A protein surface that offers nonpolar helical faces beside an exposed strand poses two chemical problems at once. A binder must cover the greasy side chains with groups of suitable shape, and it must find partners for the polar groups that it shields from water. The target here was TusB, a subunit of a sulfurtransferase complex from Gammaproteobacteria, and the binder was an 89-residue miniprotein. All structures and binding effects described here were computed, and none was measured.

Target sequence: MDNATLHLVQQSASASSALRDCLASCQPADPIVLMHDAVYAALYKPADNEFYALRPDLEERGLLDRIDKAIHVIDYPDLVALSDRYRHNLSWF

Starting binder: SSSLSIIIVISKEDMSPEDAMELLKDLFEEIKEKNPELYNALKKLVEELEEKFKKGELSKEDFNKILSYINILASALPGLGSYIIIVKN

The two are predicted to dock like this:
């Protein structure tokens, strides 16, 4: 069990402050999962944290072949596994 | 300042194991139509937790799993403001 916090971000930076607030609150070891319109941030990795982006959300928006190569593409089973790895999970929407 | 509305929703009171299991089941049933992939990924895990709950065998680690799955399900549902992620520290 990892003591870092898993952050789930659900809105684009243009639609809300969710990503900005997440980045201001997180610690360097905290992994960040991009979901829904937040997957647009995967085009330009916004910080040095480990980033994950959901494949279905990327595919729906036509982004899968254009994301930053440092970002891990995952599916929902992978997200469930990540949630089990980290003691704390926070959602930003 | 940060997105306080999200954090305020997260800071609701501690849940009893009974309340947490009830919320998990409610969200899990709601997600079935809206995100079948997530539903399928959680189905066996939720069933196992429910069986442990019914037998009175829910450990503290199992309770933490219930809370984590609530968080994921809440993250996947539109209009989430009424659902909580419990943060104690």
């Amino acid at each position: 069990m990892d003591n870092a916090t898993l952050h789930l971000v659900q809105q684009s930076a243009s639609a809300s402050s969710a990503l900005r607030d997440c980045l201001a609150s997180c610690q360097p070891a905290d992994p960040i999962v991009l979901m829904h319109d937040a997957v647009y941030a995967a085009l330009y990795k916004p910080a040095d944290n480990e980033f994950y982006a959901l494949r279905p959300d990327l595919e729906e928006r036509g982004l899968l072949d254009r994301i930053d190569k440092a970002i891990h593409v995952i599916d929902y089973p992978d997200l469930v596994a990540l949630s089990d790895r980290y003691r704390h999970n926070l959602s930003w929407f | 300042s940060s997105s306080l509305s999200i954090i305020i929703v997260i800071s609701k009171e501690d849940m009893s194991p009974e309340d947490a299991m009830e919320l998990l089941k409610d969200l899990f049933e709601e997600i079935k139509e809206k995100n079948p992939e997530l539903y399928n990924a959680l189905k066996k895990l939720v069933e196992e937790l429910e069986e442990k709950f019914k037998k009175g065998e829910l450990s503290k680690e199992d309770f933490n799993k219930i809370l984590s799955y609530i968080n994921i399900l809440a993250s996947a549902l539109p209009g989430l403001g009424s659902y909580i992620i419990i943060v104690k520290n």

Residues below belong to the binder unless assigned to the target. Initially, Asn35, Leu38, Ala41 and Leu42, in and just before the second helix, covered target Tyr76, Pro77 and Val80. The third helix contributed Tyr69, Asn71, Ile72 and Ser75. Each design was made from the best so far, the incumbent, and compared with it.

The first design combined Ser3→Tyr, Glu37→Lys and Ser75→Ala and was predicted to be neutral. Lys37 removed a like-charge pairing with target Asp75 and lay against target Tyr76. Ala75 gave up a hydrogen bond to target Ser91 but added packing on target Leu8 and Gln10, while position 3 remained free. Gains and losses may have cancelled, although a shift in pose complicated the comparison. The starting binder was retained.

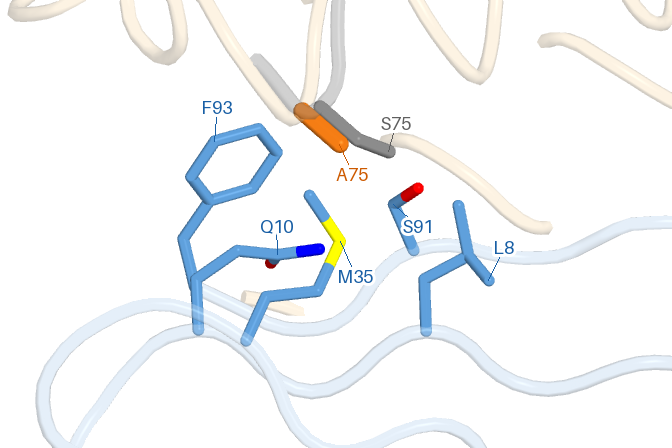
Ser75→Ala near target Leu8, Gln10, Met35 and Ser91, with the old side chain gray, the new one orange and target residues blue. The close-ups each come from a single predicted structure, whose polar contacts are dashed; some don't hold up in repeat predictions, and the text doesn't count them.

With Ser3→Lys, Asn35→Asp and Leu38→Lys, the modelled interface deteriorated sharply, and the binder could not be placed reliably. Asn35 and Leu38 had both rested on target Tyr76. Charged groups are costly to strip of water, so putting them against this ring was a plausible cause.

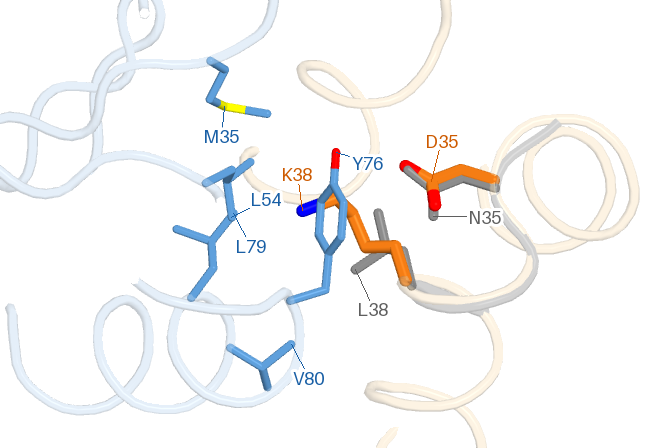
Leu38→Lys and Asn35→Asp, laid onto the earlier pose, near target Tyr76, Leu79 and Val80.

Leu38→Val with Ile72→Met ranked worse, also with an uncertain binding mode. Leu38 had covered target Tyr76, and Ile72 target Leu79 and Ser83. Both replacements were nonpolar, which suggested that shape mattered too: valine has less reach than leucine, and methionine is more flexible than isoleucine.

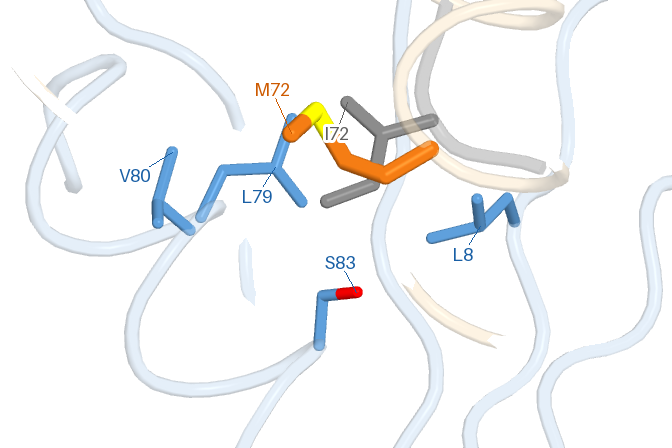
Ile72→Met beside target Leu8, Leu79, Val80 and Ser83.

Ser3→Pro and Ile85→Pro came out ahead in the prediction, giving a new incumbent. Neither proline made a lasting contact, and Ile85 had only grazed target Asn89 and Leu90. Proline may have usefully restricted these loops, but the contacts did not explain the gain.

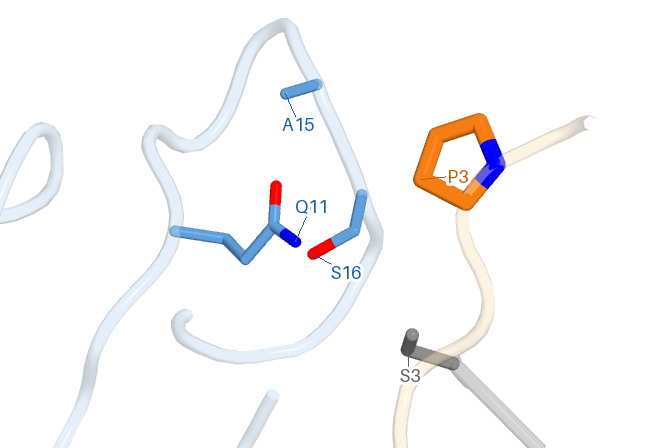
Ser3→Pro near target Gln11, Ala15 and Ser16, with the old binder laid onto the new pose.

The combination of Ile6→Lys, Ile7→Val and Ile86→Tyr ranked better and was carried forward. In the first strand, Ile6 had scarcely reached the target, whereas Lys6 packed on target Phe93 and formed a main-chain hydrogen bond with it. Val7 preserved the contact with target Trp92, and position 86 stayed clear. Ser2 and Pro3 also gained hydrogen bonds, to the backbones of target Ser14 and Ser17 respectively. Closer backbone pairing probably contributed, though no single substitution could be credited.

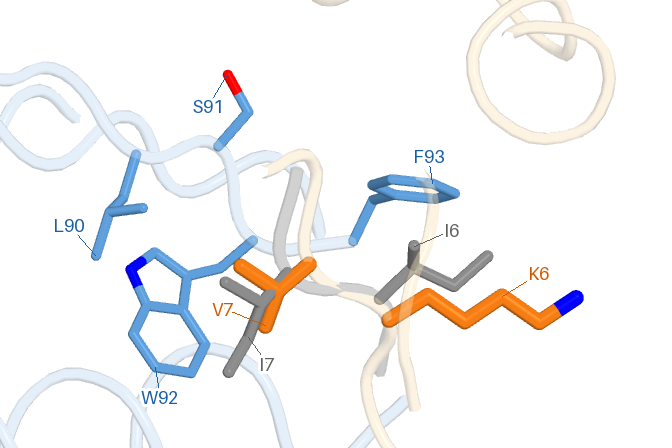
Ile6→Lys and Ile7→Val along target Leu90, Ser91, Trp92 and Phe93.

Asn35→His, Ala41→Ser and Asn64→Arg together scored far below the incumbent. His35 added a hydrogen bond to target Tyr76, and Ser41 still touched target Pro77. Arg64, at a previously unengaged position, reached target Met1 and Arg87 and bonded to the backbone of target Ser83 and Tyr86. However, the contacts of Ser2 and Pro3 disappeared. That loss, or the proximity of two arginines, may have outweighed the new bonds.

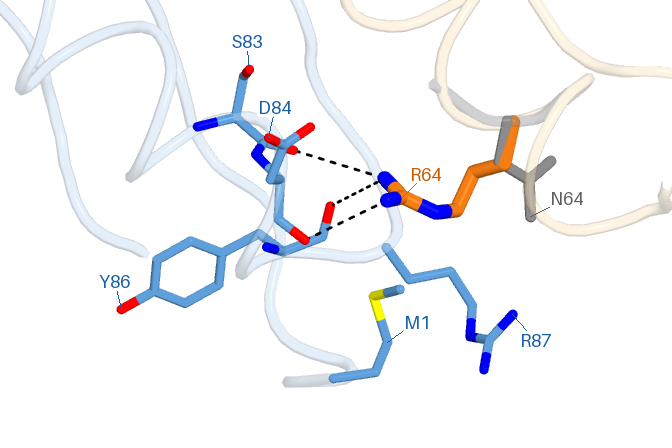
Asn64→Arg among target Met1, Ser83, Tyr86 and Arg87.

Leu45→Lys with Ala76→Val left the ranking essentially unchanged and was not kept. Leu45 had only brushed target Val80; Lys45 packed on it and formed a salt bridge with target Asp84. Val76 met target Tyr76 as alanine had. Meanwhile Ser2 lost its contacts and Ile8 its packing on target Ser91, perhaps offsetting the ion pair.

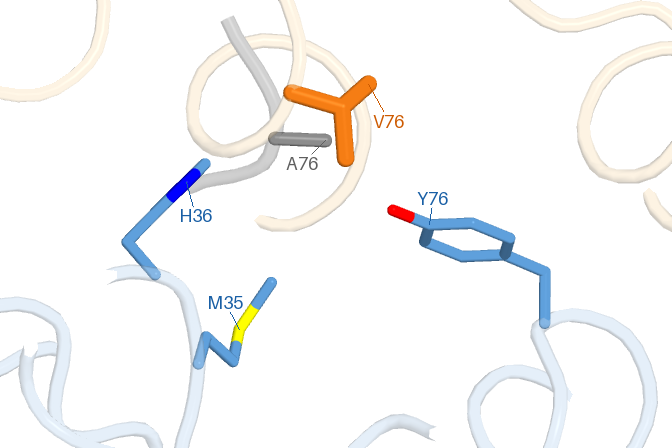
Ala76→Val near target Met35, His36 and Tyr76.

The single substitution Asn71→Thr was predicted to be beneficial and entered the incumbent. Asparagine had by now been only lightly touching target Leu8, Asn89, Leu90 and Ser91, and threonine did the same except at Leu90. Ser2 lost a hydrogen bond. A compact, less polar side chain may have suited this position in the third helix, but no new contact accounted for the improvement.

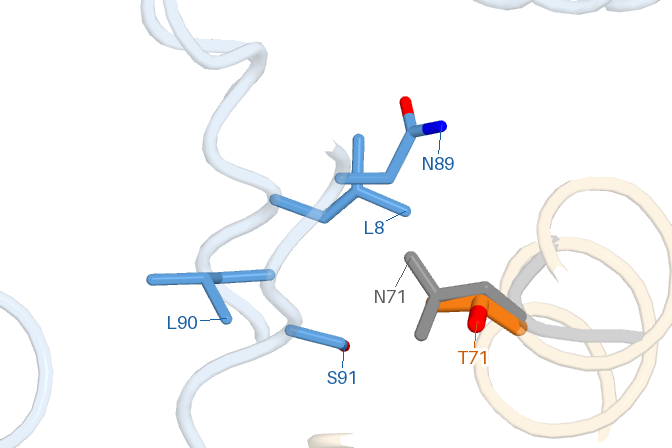
Asn71→Thr facing target Leu8, Asn89, Leu90 and Ser91.

Asp26→Glu, Asn35→His and Tyr86→Asn came out behind in the prediction. His35 lay on target Tyr76 much as asparagine had, and the other two positions had no persistent contacts before or after. Histidine at 35 had now appeared in two poorer designs, but never alone, so the cause remained open.

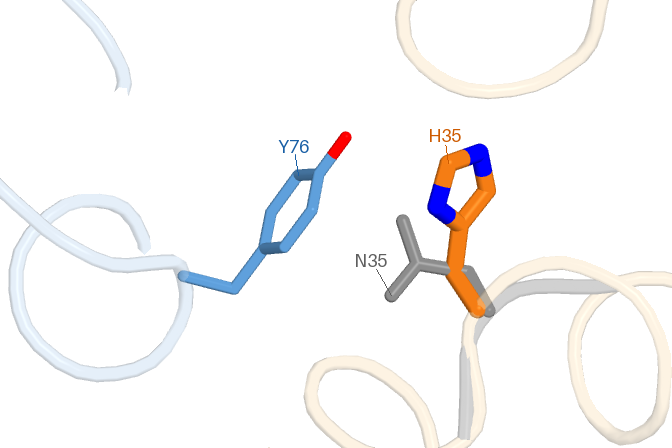
Asn35→His against target Tyr76.

The design bearing Pro3→Lys, Ala41→Leu and Gly81→Asn ranked worse. Lys3 kept the backbone bond to target Ser17 and added one to target Ala15. Asn81 bonded to target Gln10 and packed on target Phe93, which glycine had hardly reached. Leu41 spread from target Pro77 onto Tyr76, while Glu37 lost its contact with that proline and Ser68 its bond to target Asn89. The additional contacts seemed to come at the expense of the existing fit.

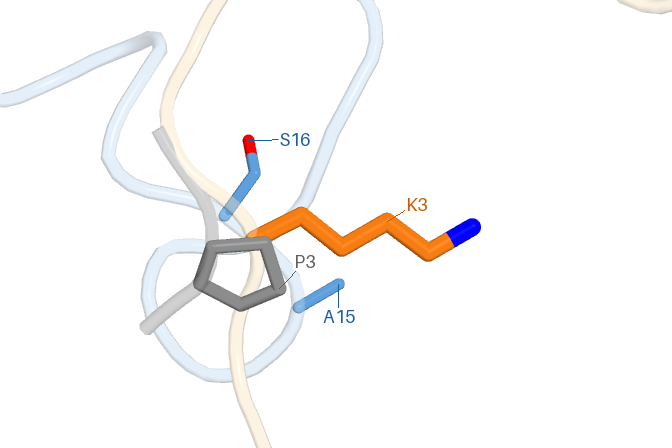
Pro3→Lys beside target Ala15 and Ser16.

Lys6→Arg and Ile72→Leu were neutral in the prediction, and the incumbent stood. Arg6 reproduced the packing and backbone bond at target Phe93, as might be expected of another long side chain. Leu72 kept target Leu79 and exchanged target Ser83 for Val80, suggesting room for either branched isomer.

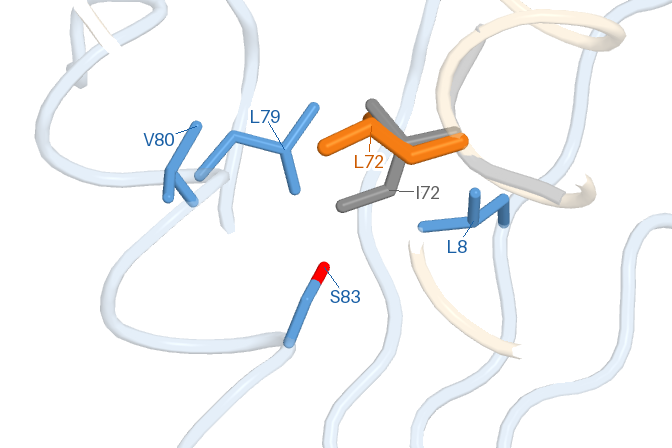
Ile72→Leu beside target Leu79, Val80 and Ser83.

Pro3→Gly with Ile72→Tyr scored far below the incumbent and yielded no dependable model of the complex. A phenolic ring may have been too large for the space Ile72 filled against target Leu79 and Ser83. Glycine could also have loosened the segment bonded to target Ser17.

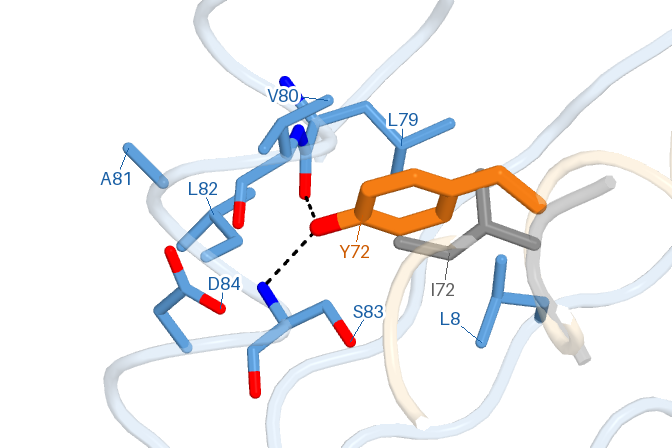
Ile72→Tyr near target Leu79, Val80, Ser83 and Asp84.

Asn35→Asp, Glu37→Tyr and Tyr69→His were predicted to be strongly deleterious, leaving the binder's position unresolved. Tyr69 had packed on and hydrogen-bonded to target Asp84, which the shorter histidine might not reach. The design also replaced Glu37, by then resting on target Tyr76 and Pro77, and again introduced a charge at 35. Any of these could have contributed.

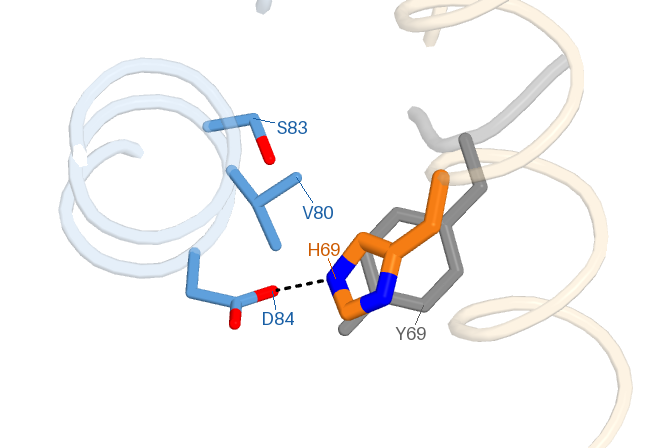
Tyr69→His near target Val80, Ser83 and Asp84.

The modelled interface deteriorated severely with Ala41→Gly, Glu61→Ile and Ser75→Gln, and no trustworthy pose emerged. Glycine removed the methyl group that had met target Pro77, and isoleucine could not replace the salt bridge from Glu61 to target Arg87. Ser75 had bonded to target Gln10 and Ser91 while touching target Met35. Since alanine had been accommodated there, glutamine's bulk was a likelier difficulty than the missing hydroxyl.

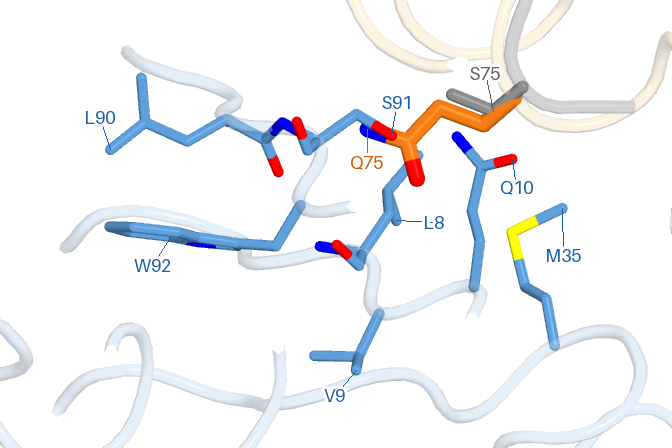
Ser75→Gln, laid onto the earlier pose, among target Leu8, Gln10, Met35 and Ser91.

Pro3→Lys, Val9→Asp and Gly81→Ile scored above the incumbent and replaced it. Lys3 maintained the backbone pairing with target Ser17, and Asp9 touched target Leu90 as valine had. In the fourth helix, Ile81 supplied a nonpolar surface against target Phe93 where glycine offered almost none, a plausible but unisolated source of the gain. Tyr69 also gained packing on target Val80, while Ile72 withdrew from target Ser83.

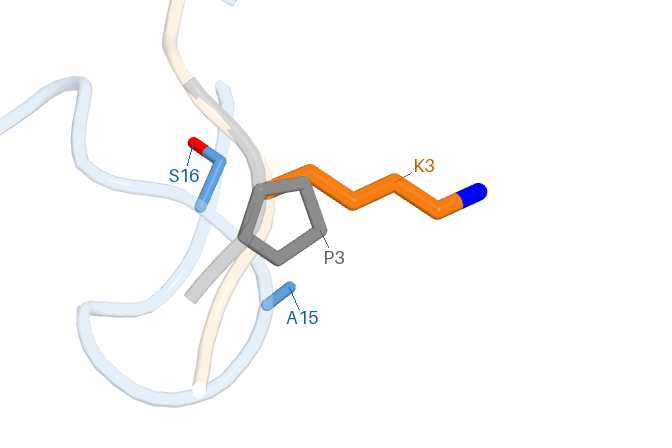
Pro3→Lys near target Ala15 and Ser16.

Ser2→Pro and Lys3→Pro ranked level with the incumbent and were not adopted. Pro2 settled on target Ser16, whereas serine had only skimmed target Ser14 and Ala15. Pro3 retained the bond to target Ser17, consistent with an interaction that depended on the main chain more than the side chain.

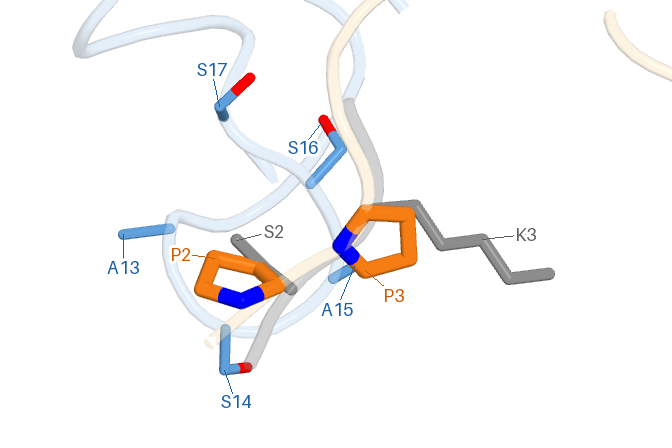
Ser2→Pro and Lys3→Pro along target Ala13 to Ser17.

Ala41→Leu, on its own, ranked worse. The larger side chain again covered target Tyr76 as well as Pro77, and Asn35, Thr71 and Ile72 gained contacts. Yet Glu37 left target Pro77 and Tyr69 left target Val80. Leucine apparently disturbed the seating of the helices, which could also explain the earlier setback that included it.

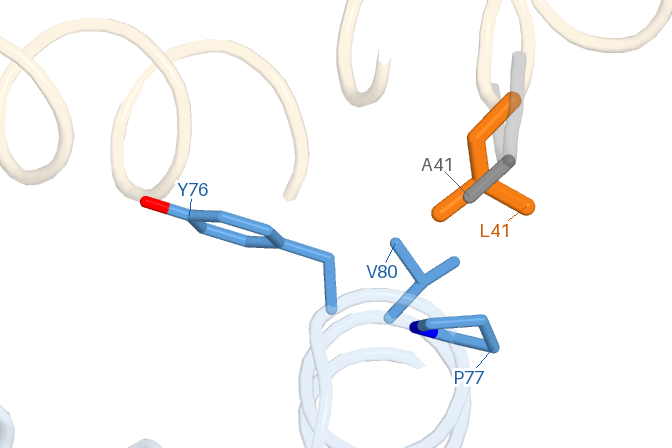
Ala41→Leu against target Tyr76, Pro77 and Val80.

Asp9→His with Leu45→Glu made no appreciable difference to the prediction. His9 packed on target Leu90, as aspartate and valine had, and Glu45 gave up leucine's marginal contact with target Val80. Thr71 gained a hydrogen bond to target Asn89, and Ile72 traded target Val80 for Ser83. Both substituted positions appeared tolerant, and the incumbent stayed.

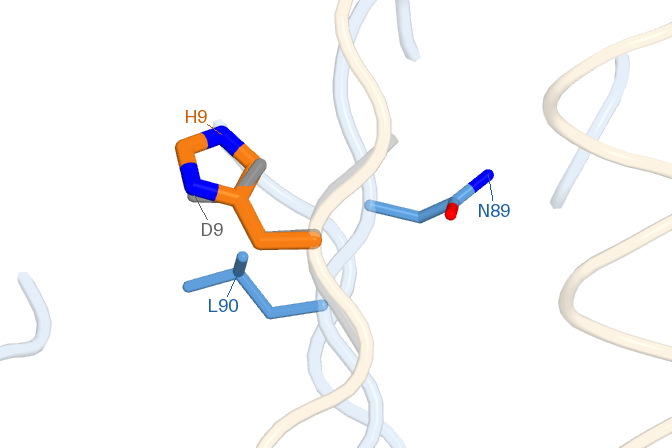
Asp9→His beside target Asn89 and Leu90.

The best design overall was therefore the one that introduced Lys3, Asp9 and Ile81, having inherited Lys6, Val7, Thr71, Pro85 and Tyr86. It ranked far better than the starting binder, with a confidently predicted interface.

Final binder: SSKLSKVIDISKEDMSPEDAMELLKDLFEEIKEKNPELYNALKKLVEELEEKFKKGELSKEDFNKILSYITILASALPGLISYIPYVKN

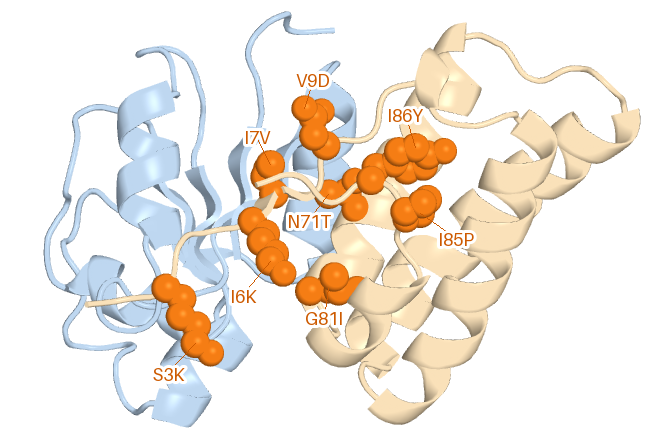
The final complex, with the target pale blue, the binder pale orange and side chains that differ from the start as orange spheres.

The predictions favored a binder that paired its backbone with the target's terminal strand, through positions 6 and 8 to target Phe93 and Ser91, and with target Ser17 through position 3. Around that pairing, the preferred design had a long side chain at 6, valine at 7 against target Leu90 and Trp92, isoleucine at 81 against target Phe93, and a compact threonine at 71.

On the target's helical face, the predictions favored keeping Asn35 and Leu38 on target Tyr76, alanine at 41 on target Pro77, Leu42 on target Val80, isoleucine or leucine at 72 on target Leu79, and Tyr69 bonded to target Asp84. Position 75 suited a small residue, serine or alanine, while 9 and 45 tolerated varied chemistry. Leucine at 41 was the clearest thing to avoid. Charges at 35 or 38, tyrosine at 72 and glutamine at 75 were also disfavored, though only in combination with other substitutions. Added contacts were no guarantee of better predicted binding when they displaced those already in place.